The target is an SGNH hydrolase-type esterase domain-containing protein from the PVC group.

Target sequence: MKRESTEWCQFYWYETSRSDLPRVLLIGDSIIVGSAPEVASILKGRVNIGFYSTSKIVGDPAIYRELALALGEYEPDIIYFNNGLHGRDCDIDFYRDGLEQFVDYLQLASKAKFVWRNSTPITVKDKPEDLDMRPDGNPLVIERNNVAAKIMEKYGVPVDDVYSLLVSHSEYSSGDGFHYNQTGWKFIAGHIADTIRKSLE

Starting binder sequence: MGYRFYLYFRTKKGFVLRQEVTGEDEEEFLEALEELVEELEELVEQFEGVEDSEEEIEALEEQVEMIEKEIEALKARR

The two are predicted to dock like this:
């Protein structure tokens, strides 16, 4: 496994002393962080929300130490999770094996309802209408999303296909190839919040 | 304790940062997060005086942006 030049993780827990609301844990990377303001606004009063965001790829053993911290604050009722945009130098077999292990561990470690969010498009910097066709760009995302979908089918985890929602919306891009403008973040957050609400029903 | 934040950050050059912030209520937590942002911005300024530190500066600025998004998220719940 080749490590990125910097590694990080962040954890946020809101209103942990509340025991009268469902508990939701969002797991991801900067895509979860970018959508968090609007998700938090929409779900106010409905859930205790926590975020675990990491730069690590599934298959990195260090991710399990982070996950133990994320799950140790309280038992979530819903885990909405993704991993797929980091560690782009790792081959698909490493990602497949790592993601399967991650899902298997999650289902052993938690009684939550699980929802997998697939990974979002990578576009050309300053040309968001064009997908980044380098091997470690959008083709890698497509391959990882296909592998992840097969794993989630095997484990009975519903897939939230956010890639398909975003791939035709170049106007939502911030222009850096990965992230979104304000309209894009609101669109993504509205979709995530709707998915969480439906999972609570 | 009602609110909690934890950050772990490291570079290949061996710089390591661990931070934990708590608050019993939202106002206390926001103040603590804003103080952490100020500390990280001061750290960025220290790296600006160091040669060959551009990667650390960019990575720290990304962490500040993520924390500012969390501050924004917490304010959006008010």
């Amino acid at each position: 496994m080749k490590r990125e030049s910097t590694e990080w993780c962040q954890f946020y827990w809101y209103e942990t002393s509340r025991s009268d609301l469902p508990r939701v844990l969002l797991i991801g990377d900067s895509i979860i962080v970018g959508s968090a303001p609007e998700v938090a606004s929409i779900l106010k009063g409905r859930v205790n929300i926590g975020f675990y965001s990491t730069s690590k790829i599934v298959g990195d053993p260090a991710i399990y130490r982070e996950l133990a911290l994320a799950l140790g604050e309280y038992e979530p009722d819903i885990i909405y999770f993704n991993n797929g945009l980091h560690g782009r130098d790792c081959d698909i077999d490493f990602y497949r094996d790592g993601l399967e292990q991650f899902v298997d561990y999650l289902q052993l470690a938690s009684k939550a309802k699980f929802v997998w969010r697939n990974s979002t498009p990578i576009t050309v910097k300053d040309k968001p209408e064009d997908l980044d066709m380098r091997p470690d760009g959008n083709p890698l995302v497509i391959e990882r999303n296909n592998v992840a979908a097969k794993i989630m089918e095997k484990y009975g985890v519903p897939v939230d296909d956010v890639y398909s929602l975003l791939v035709s919306h170049s106007e939502y891009s911030s222009g850096d190839g990965f992230h979104y403008n304000q309209t894009g973040w609101k669109f993504i957050a509205g979709h995530i919040a709707d998915t969480i609400r439906k999972s609570l029903e | 304790m009602g609110y909690r934040f934890y950050l772990y950050f490291r570079t290949k050059k061996g710089f390591v940062l661990r931070q934990e912030v708590t608050g019993e209520d939202e106002e206390e937590f926001l103040e603590a997060l804003e103080e952490l942002v100020e500390e990280l911005e001061e750290l960025v300024e220290q790296f600006e005086g160091v040669e060959d530190s551009e990667e650390e500066i960019e990575a720290l600025e990304e962490q500040v942006e993520m924390i500012e998004k969390e501050i924004e998220a917490l304010k959006a719940r008010r």

All structures and effects described here are computed predictions, and no binding has been measured.

The first variant changes the binder by Y6I, R10E and F29M. What follows is a large enhancement of predicted binding. On the binder's first strand, Ile6 keeps the backbone hydrogen bond and side-chain contact with target Phe11 and also reaches Trp13. Glu10 stays paired with target Glu7 and adds a salt bridge to target Arg3, which arginine could not make. In the first helix, Met29 rests against target Tyr12, whereas phenylalanine only grazed Tyr14. Better nonpolar fit and charge matching may both contribute, but their shares cannot be separated. This variant becomes the baseline.

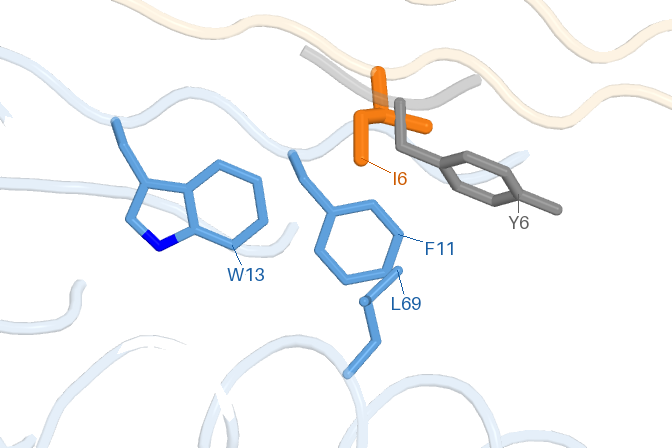
Y6I beside target Phe11, Trp13 and Leu69, with the old side chain in gray, the new one in orange and target residues in blue. Each close-up shows one of several predicted models, with close polar atoms joined by dashes; the description keeps to bonds found in a majority of the models.

With F9Y, M29Y and E55Q, predicted binding worsens sharply. Binder Tyr9 adds contact with target Trp8, but Tyr29 trades target Tyr12 for Tyr14, and Gln55 in the second helix loses a faint touch on target Ser5 and Thr6. The salt bridge to target Arg3 and a backbone bond to Thr16 also disappear, suggesting disturbance at both ends of the paired strand. The baseline stays.

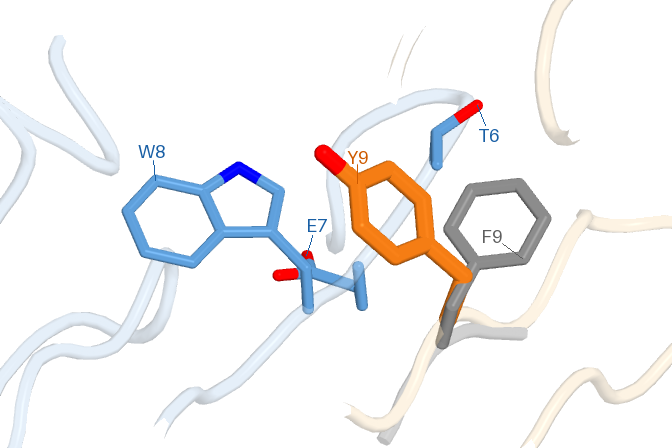
F9Y beside target Thr6, Glu7 and Trp8.

Bottom line on R77Y: modelled binding is essentially unaffected. Near the end of the second helix, arginine hydrogen-bonds to the backbone of target Pro37. Tyrosine instead spreads over target Tyr14, Glu15, Ala40, Ser41 and Lys44. Losses elsewhere, including the salt bridge from binder Glu26 to target Lys44, may cancel the gain. The substitution is not kept.

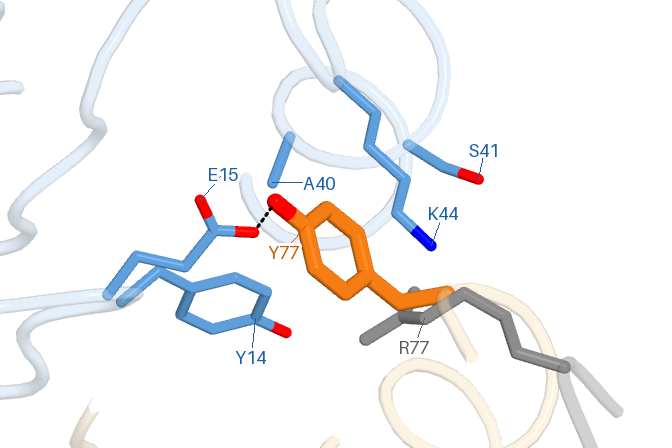
R77Y among target Tyr14, Glu15, Ala40, Ser41 and Lys44, with the old binder laid onto the new pose.

The binder is changed by K12W, M66I and I67T, and the predicted result is severe impairment. Trp12, in a loop, holds target Ser5 much as lysine did. In the second helix, Ile66 gives up methionine's fit against target Trp8 and Val33, and Thr67 loses a marginal contact with target Gln10. The shorter, branched side chain at 66 is a plausible cause, though it is not tested alone. None is carried forward.

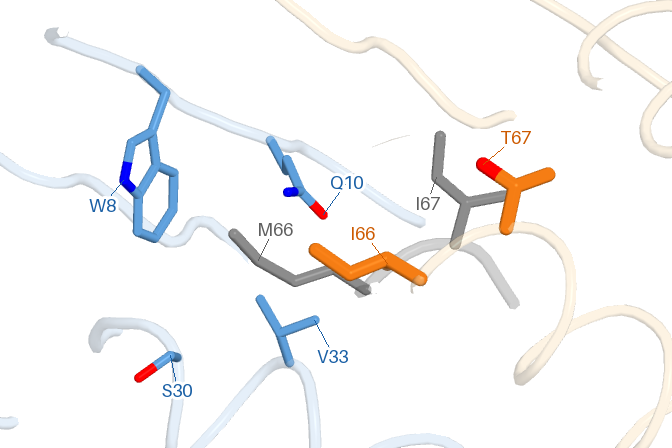
M66I and I67T near target Trp8, Gln10, Ser30 and Val33.

With M66K alone, computed binding worsens greatly, and the baseline stands. Lysine still lies against target Trp8 but loses Val33, and binder Thr11 comes away from target Thr6. Lysine has ample length, so the likely problem is its charged tip in a largely nonpolar patch.

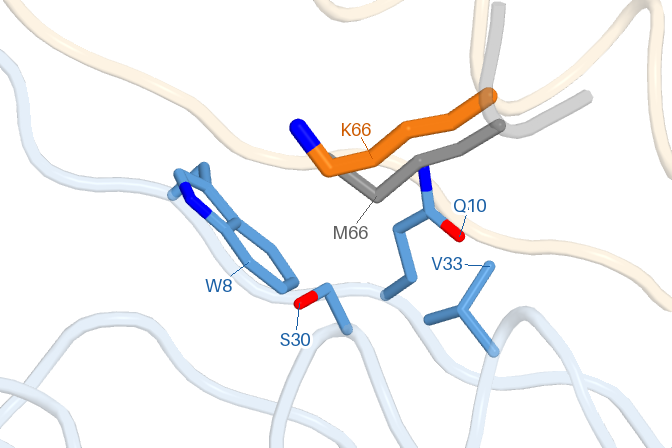
M66K facing target Trp8, Gln10, So30 and Val33.

The bottom line on F9L is little change in predicted binding. Phenylalanine on the binder strand leans on target Thr6, while leucine only brushes target Glu7 and Trp8. The ring's contact therefore appears dispensable, although the baseline retains Phe9.

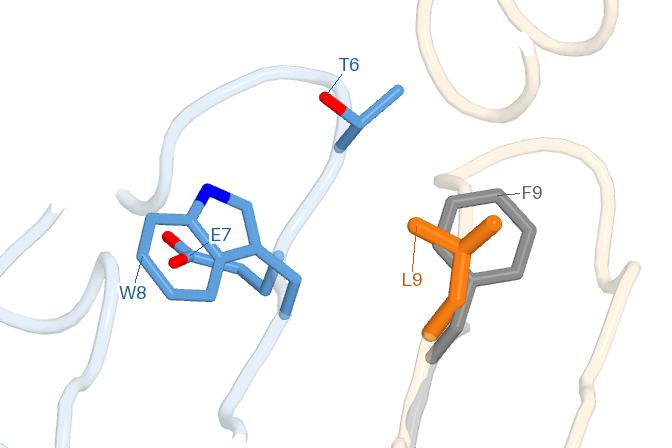
F9L alongside target Thr6, Glu7 and Trp8.

The binder's N-terminus is changed by M1G. What follows for predicted binding is enhancement. Methionine lies against target Glu15, with a backbone hydrogen bond to Ser17. Glycine gives up the side-chain contact, but its backbone bonds to target Glu15 and Ser17 and pairs with the main chain of Thr16 and Ser17. Its small size and flexibility probably let the terminus settle closer. This variant is the new baseline.

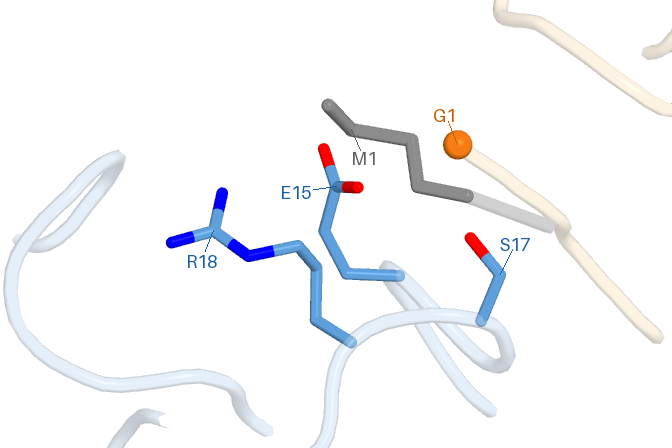
M1G near target Glu15, Ser17 and Arg18.

With G1Y, G2S and E26V, modelled binding worsens. Binder Tyr1 makes only a backbone hydrogen bond to target Thr16 in place of glycine's network, although Ser2 preserves its main-chain pairing and bonds to target Ser17. Val26, in the first helix, cannot form glutamate's salt bridge with target Lys44. Either loss could outweigh a new bridge from binder Arg77 to target Glu15. The variant is dropped.

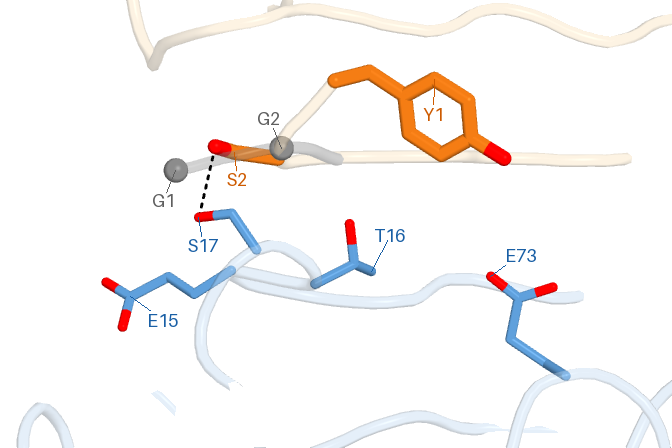
G1Y and G2S with target Glu15, Thr16, Ser17 and Glu73.

Bottom line on A73N: poorer predicted binding, so alanine stays. In the second helix, asparagine presses against target Pro37, which alanine hardly reaches. Binder Glu26 also ends up near the like charge of target Glu15. That repulsion, or the cost of setting a polar amide against proline, may be responsible, but the contacts do not settle it.

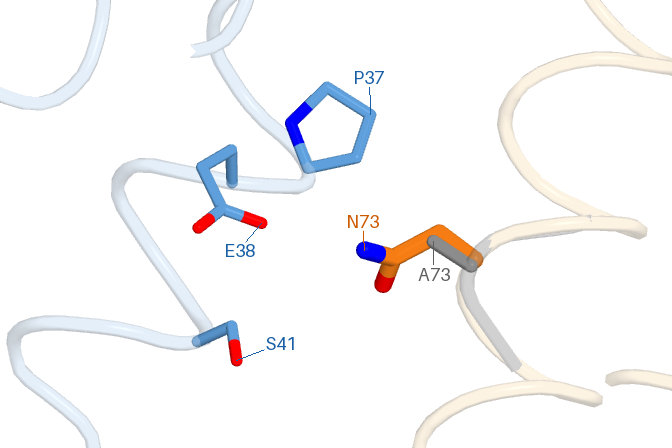
A73N opposite target Pro37, Glu38 and Ser41.

Changing the binder by E70R brings a large predicted impairment. From the second helix, glutamate nestles against target Tyr12 and Tyr14 and hydrogen-bonds to both. Arginine touches target Tyr12 and Phe51 but makes neither bond, and binder Tyr3 loses its contact with Tyr12. A carboxylate readily accepts hydrogen bonds from tyrosine hydroxyls, while arginine's side chain is a donor, which likely explains the difference. Glu70 remains.

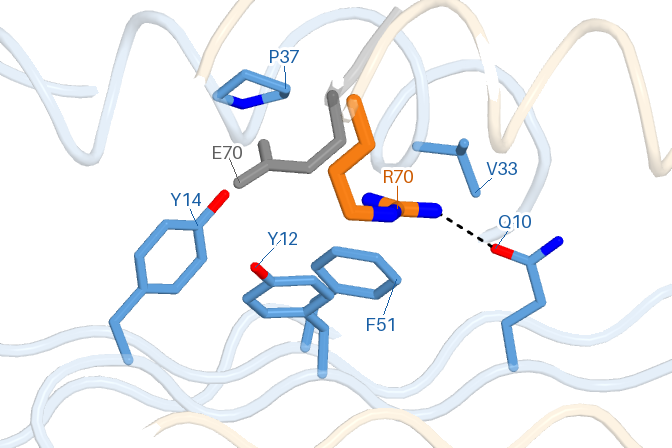
E70R amid target Gln10, Tyr12, Tyr14, Val33, Pro37 and Phe51.

With E56D, expected binding holds. This second-helix glutamate has no lasting contact with the target, and aspartate merely skims target Thr6. The position seems peripheral, and the baseline is unchanged.

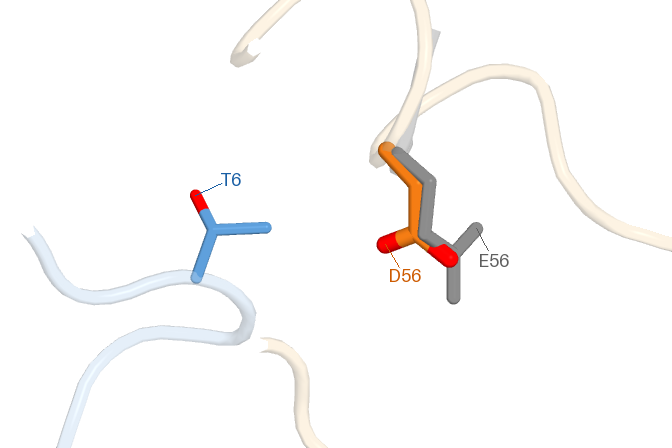
E56D near target Thr6.

For G1M, I6Y and F9L together, the bottom line is poorer computed binding. Binder Met1 loses the main-chain pairing with target Thr16 and Ser17. Tyr6 keeps target Phe11 but exchanges Trp13 for Leu69, and Leu9 again leaves target Thr6. Since F9L alone is neutral and M1G alone helps, restoring methionine may account for the decline, leaving the separate value of Ile6 uncertain. The variant is set aside.

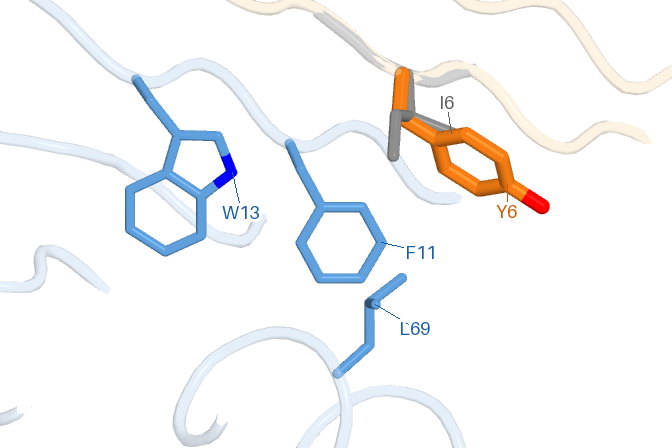
I6Y beside target Phe11, Trp13 and Leu69.

The binder is changed by Y3I, R4K and E26D, and modelled binding is impaired. On the strand, Ile3 still meets target Tyr12 but lacks tyrosine's contact with Tyr14 and hydrogen bond to Glu15. Lys4 reproduces arginine's interactions with target Trp13 and Glu73. Asp26 keeps its charge yet loses target Lys44, presumably through shorter reach. Binder positions 3 and 26 are thus the likelier causes, and nothing is kept.

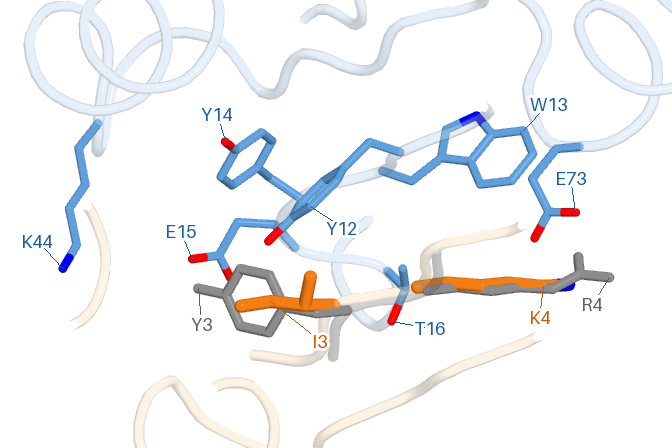
Y3I and R4K with target Tyr12 through Thr16, Lys44 and Glu73.

Predicted binding with L7N, F9Y and K69Q worsens. Asn7 on the strand gains a hydrogen bond to target Gln10, and Gln69 in the second helix gains one to the backbone of target Gly34, both replacing glancing contacts. Tyr9 keeps target Thr6. These contacts do not explain the decline, though replacing a nonpolar leucine might weaken the binder's own core. The baseline stays.

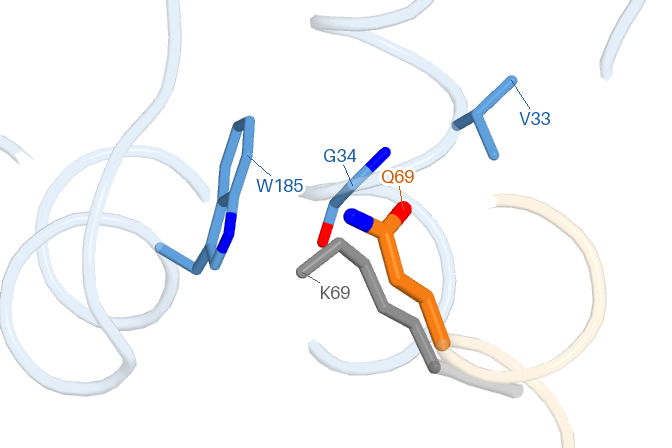
K69Q near target Val33, Gly34 and Trp185.

Bottom line on I6K, Y8V and F9I: far poorer predicted binding. The binder adopts a different pose, in which none of these strand positions keeps a stable contact. The backbone pairing with target Cys9 and Phe11 is gone, along with side-chain contacts to those residues, Thr6 and Trp13. Placing a charge beside the aromatic rings while shrinking the neighbouring side chains plausibly undermines the strand's docking. The variant is discarded.

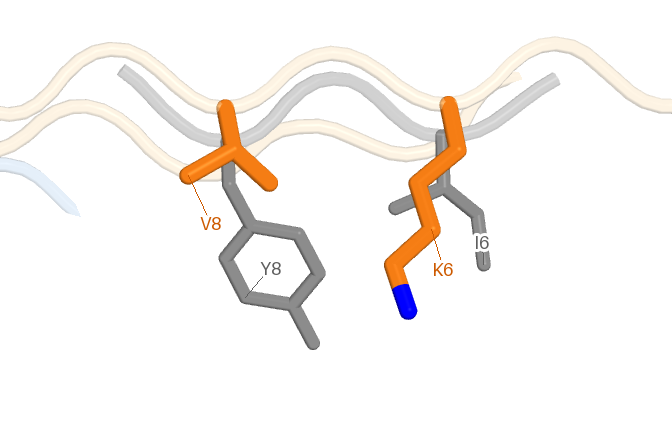
I6K and Y8V, with the old binder laid onto the new pose and no target residue close enough to draw.

The binder is changed by G2D, E26I and M29K. What follows is a large impairment of computed binding. Binder Asp2 hydrogen-bonds to target Thr16 and Ser17 but puts its negative charge near Glu15, and binder Gly1 loses its main-chain pairing. Ile26 forfeits the bridge to target Lys44, while Lys29 stays on target Tyr12 and adds a hydrogen bond. The new bonds apparently fail to offset the repulsion and losses, and the baseline stands.

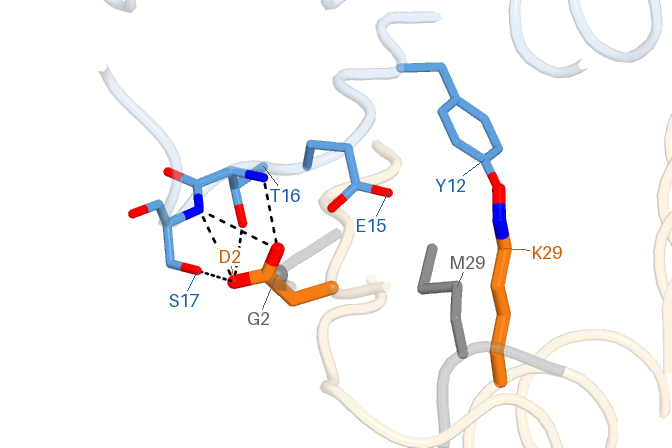
G2D and M29K with target Tyr12, Glu15, Thr16 and Ser17.

The best design overall carries M1G, Y6I, R10E and F29M. It is predicted to bind far better than the starting binder, and its interface is modelled with confidence.

Final binder sequence: GGYRFILYFETKKGFVLRQEVTGEDEEEMLEALEELVEELEELVEQFEGVEDSEEEIEALEEQVEMIEKEIEALKARR

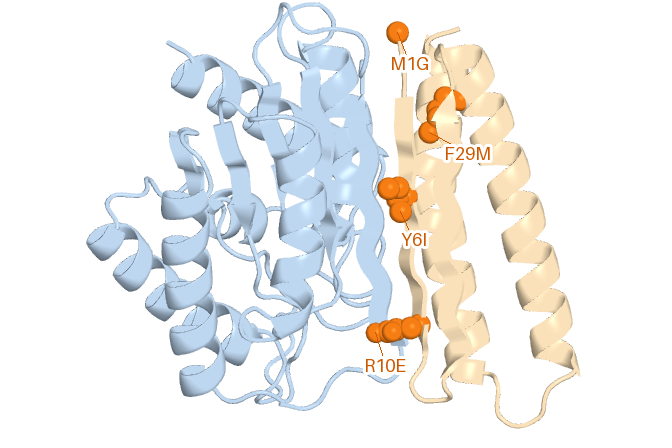
The whole final complex, with the target in pale blue, the binder in pale orange and side chains that differ from the start as orange spheres.

Against this target, the predictions favor a binder strand and flanking loops whose backbone pairs along target Ser5 to Ser17. Glycine suits binder position 1, and probably position 2. The favored strand sets Tyr3 against target Tyr12 and Tyr14, a positive residue at 4 by target Glu73, Ile6 and Tyr8 over target Phe11, and Glu10 by target Arg3. These strand preferences rest on contacts and grouped substitutions, as do those for Glu26 reaching target Lys44 and Met29 meeting target Tyr12.

The clearest side-chain preferences lie in the binder's second helix: flexible, nonpolar methionine at 66 for target Trp8 and Val33, hydrogen-bond-accepting glutamate at 70 for target Tyr12 and Tyr14, and small alanine at 73. Binder positions 9, 56 and 77 tolerate the single substitutions tried. The predictions argue against positive charge at 66 or 70 and bulk at the N-terminus, and less certainly against lysine at 6, an acid at 2 or loss of glutamate at 26. They favor preserving the backbone pairing and nonpolar fit over simply adding side-chain hydrogen bonds.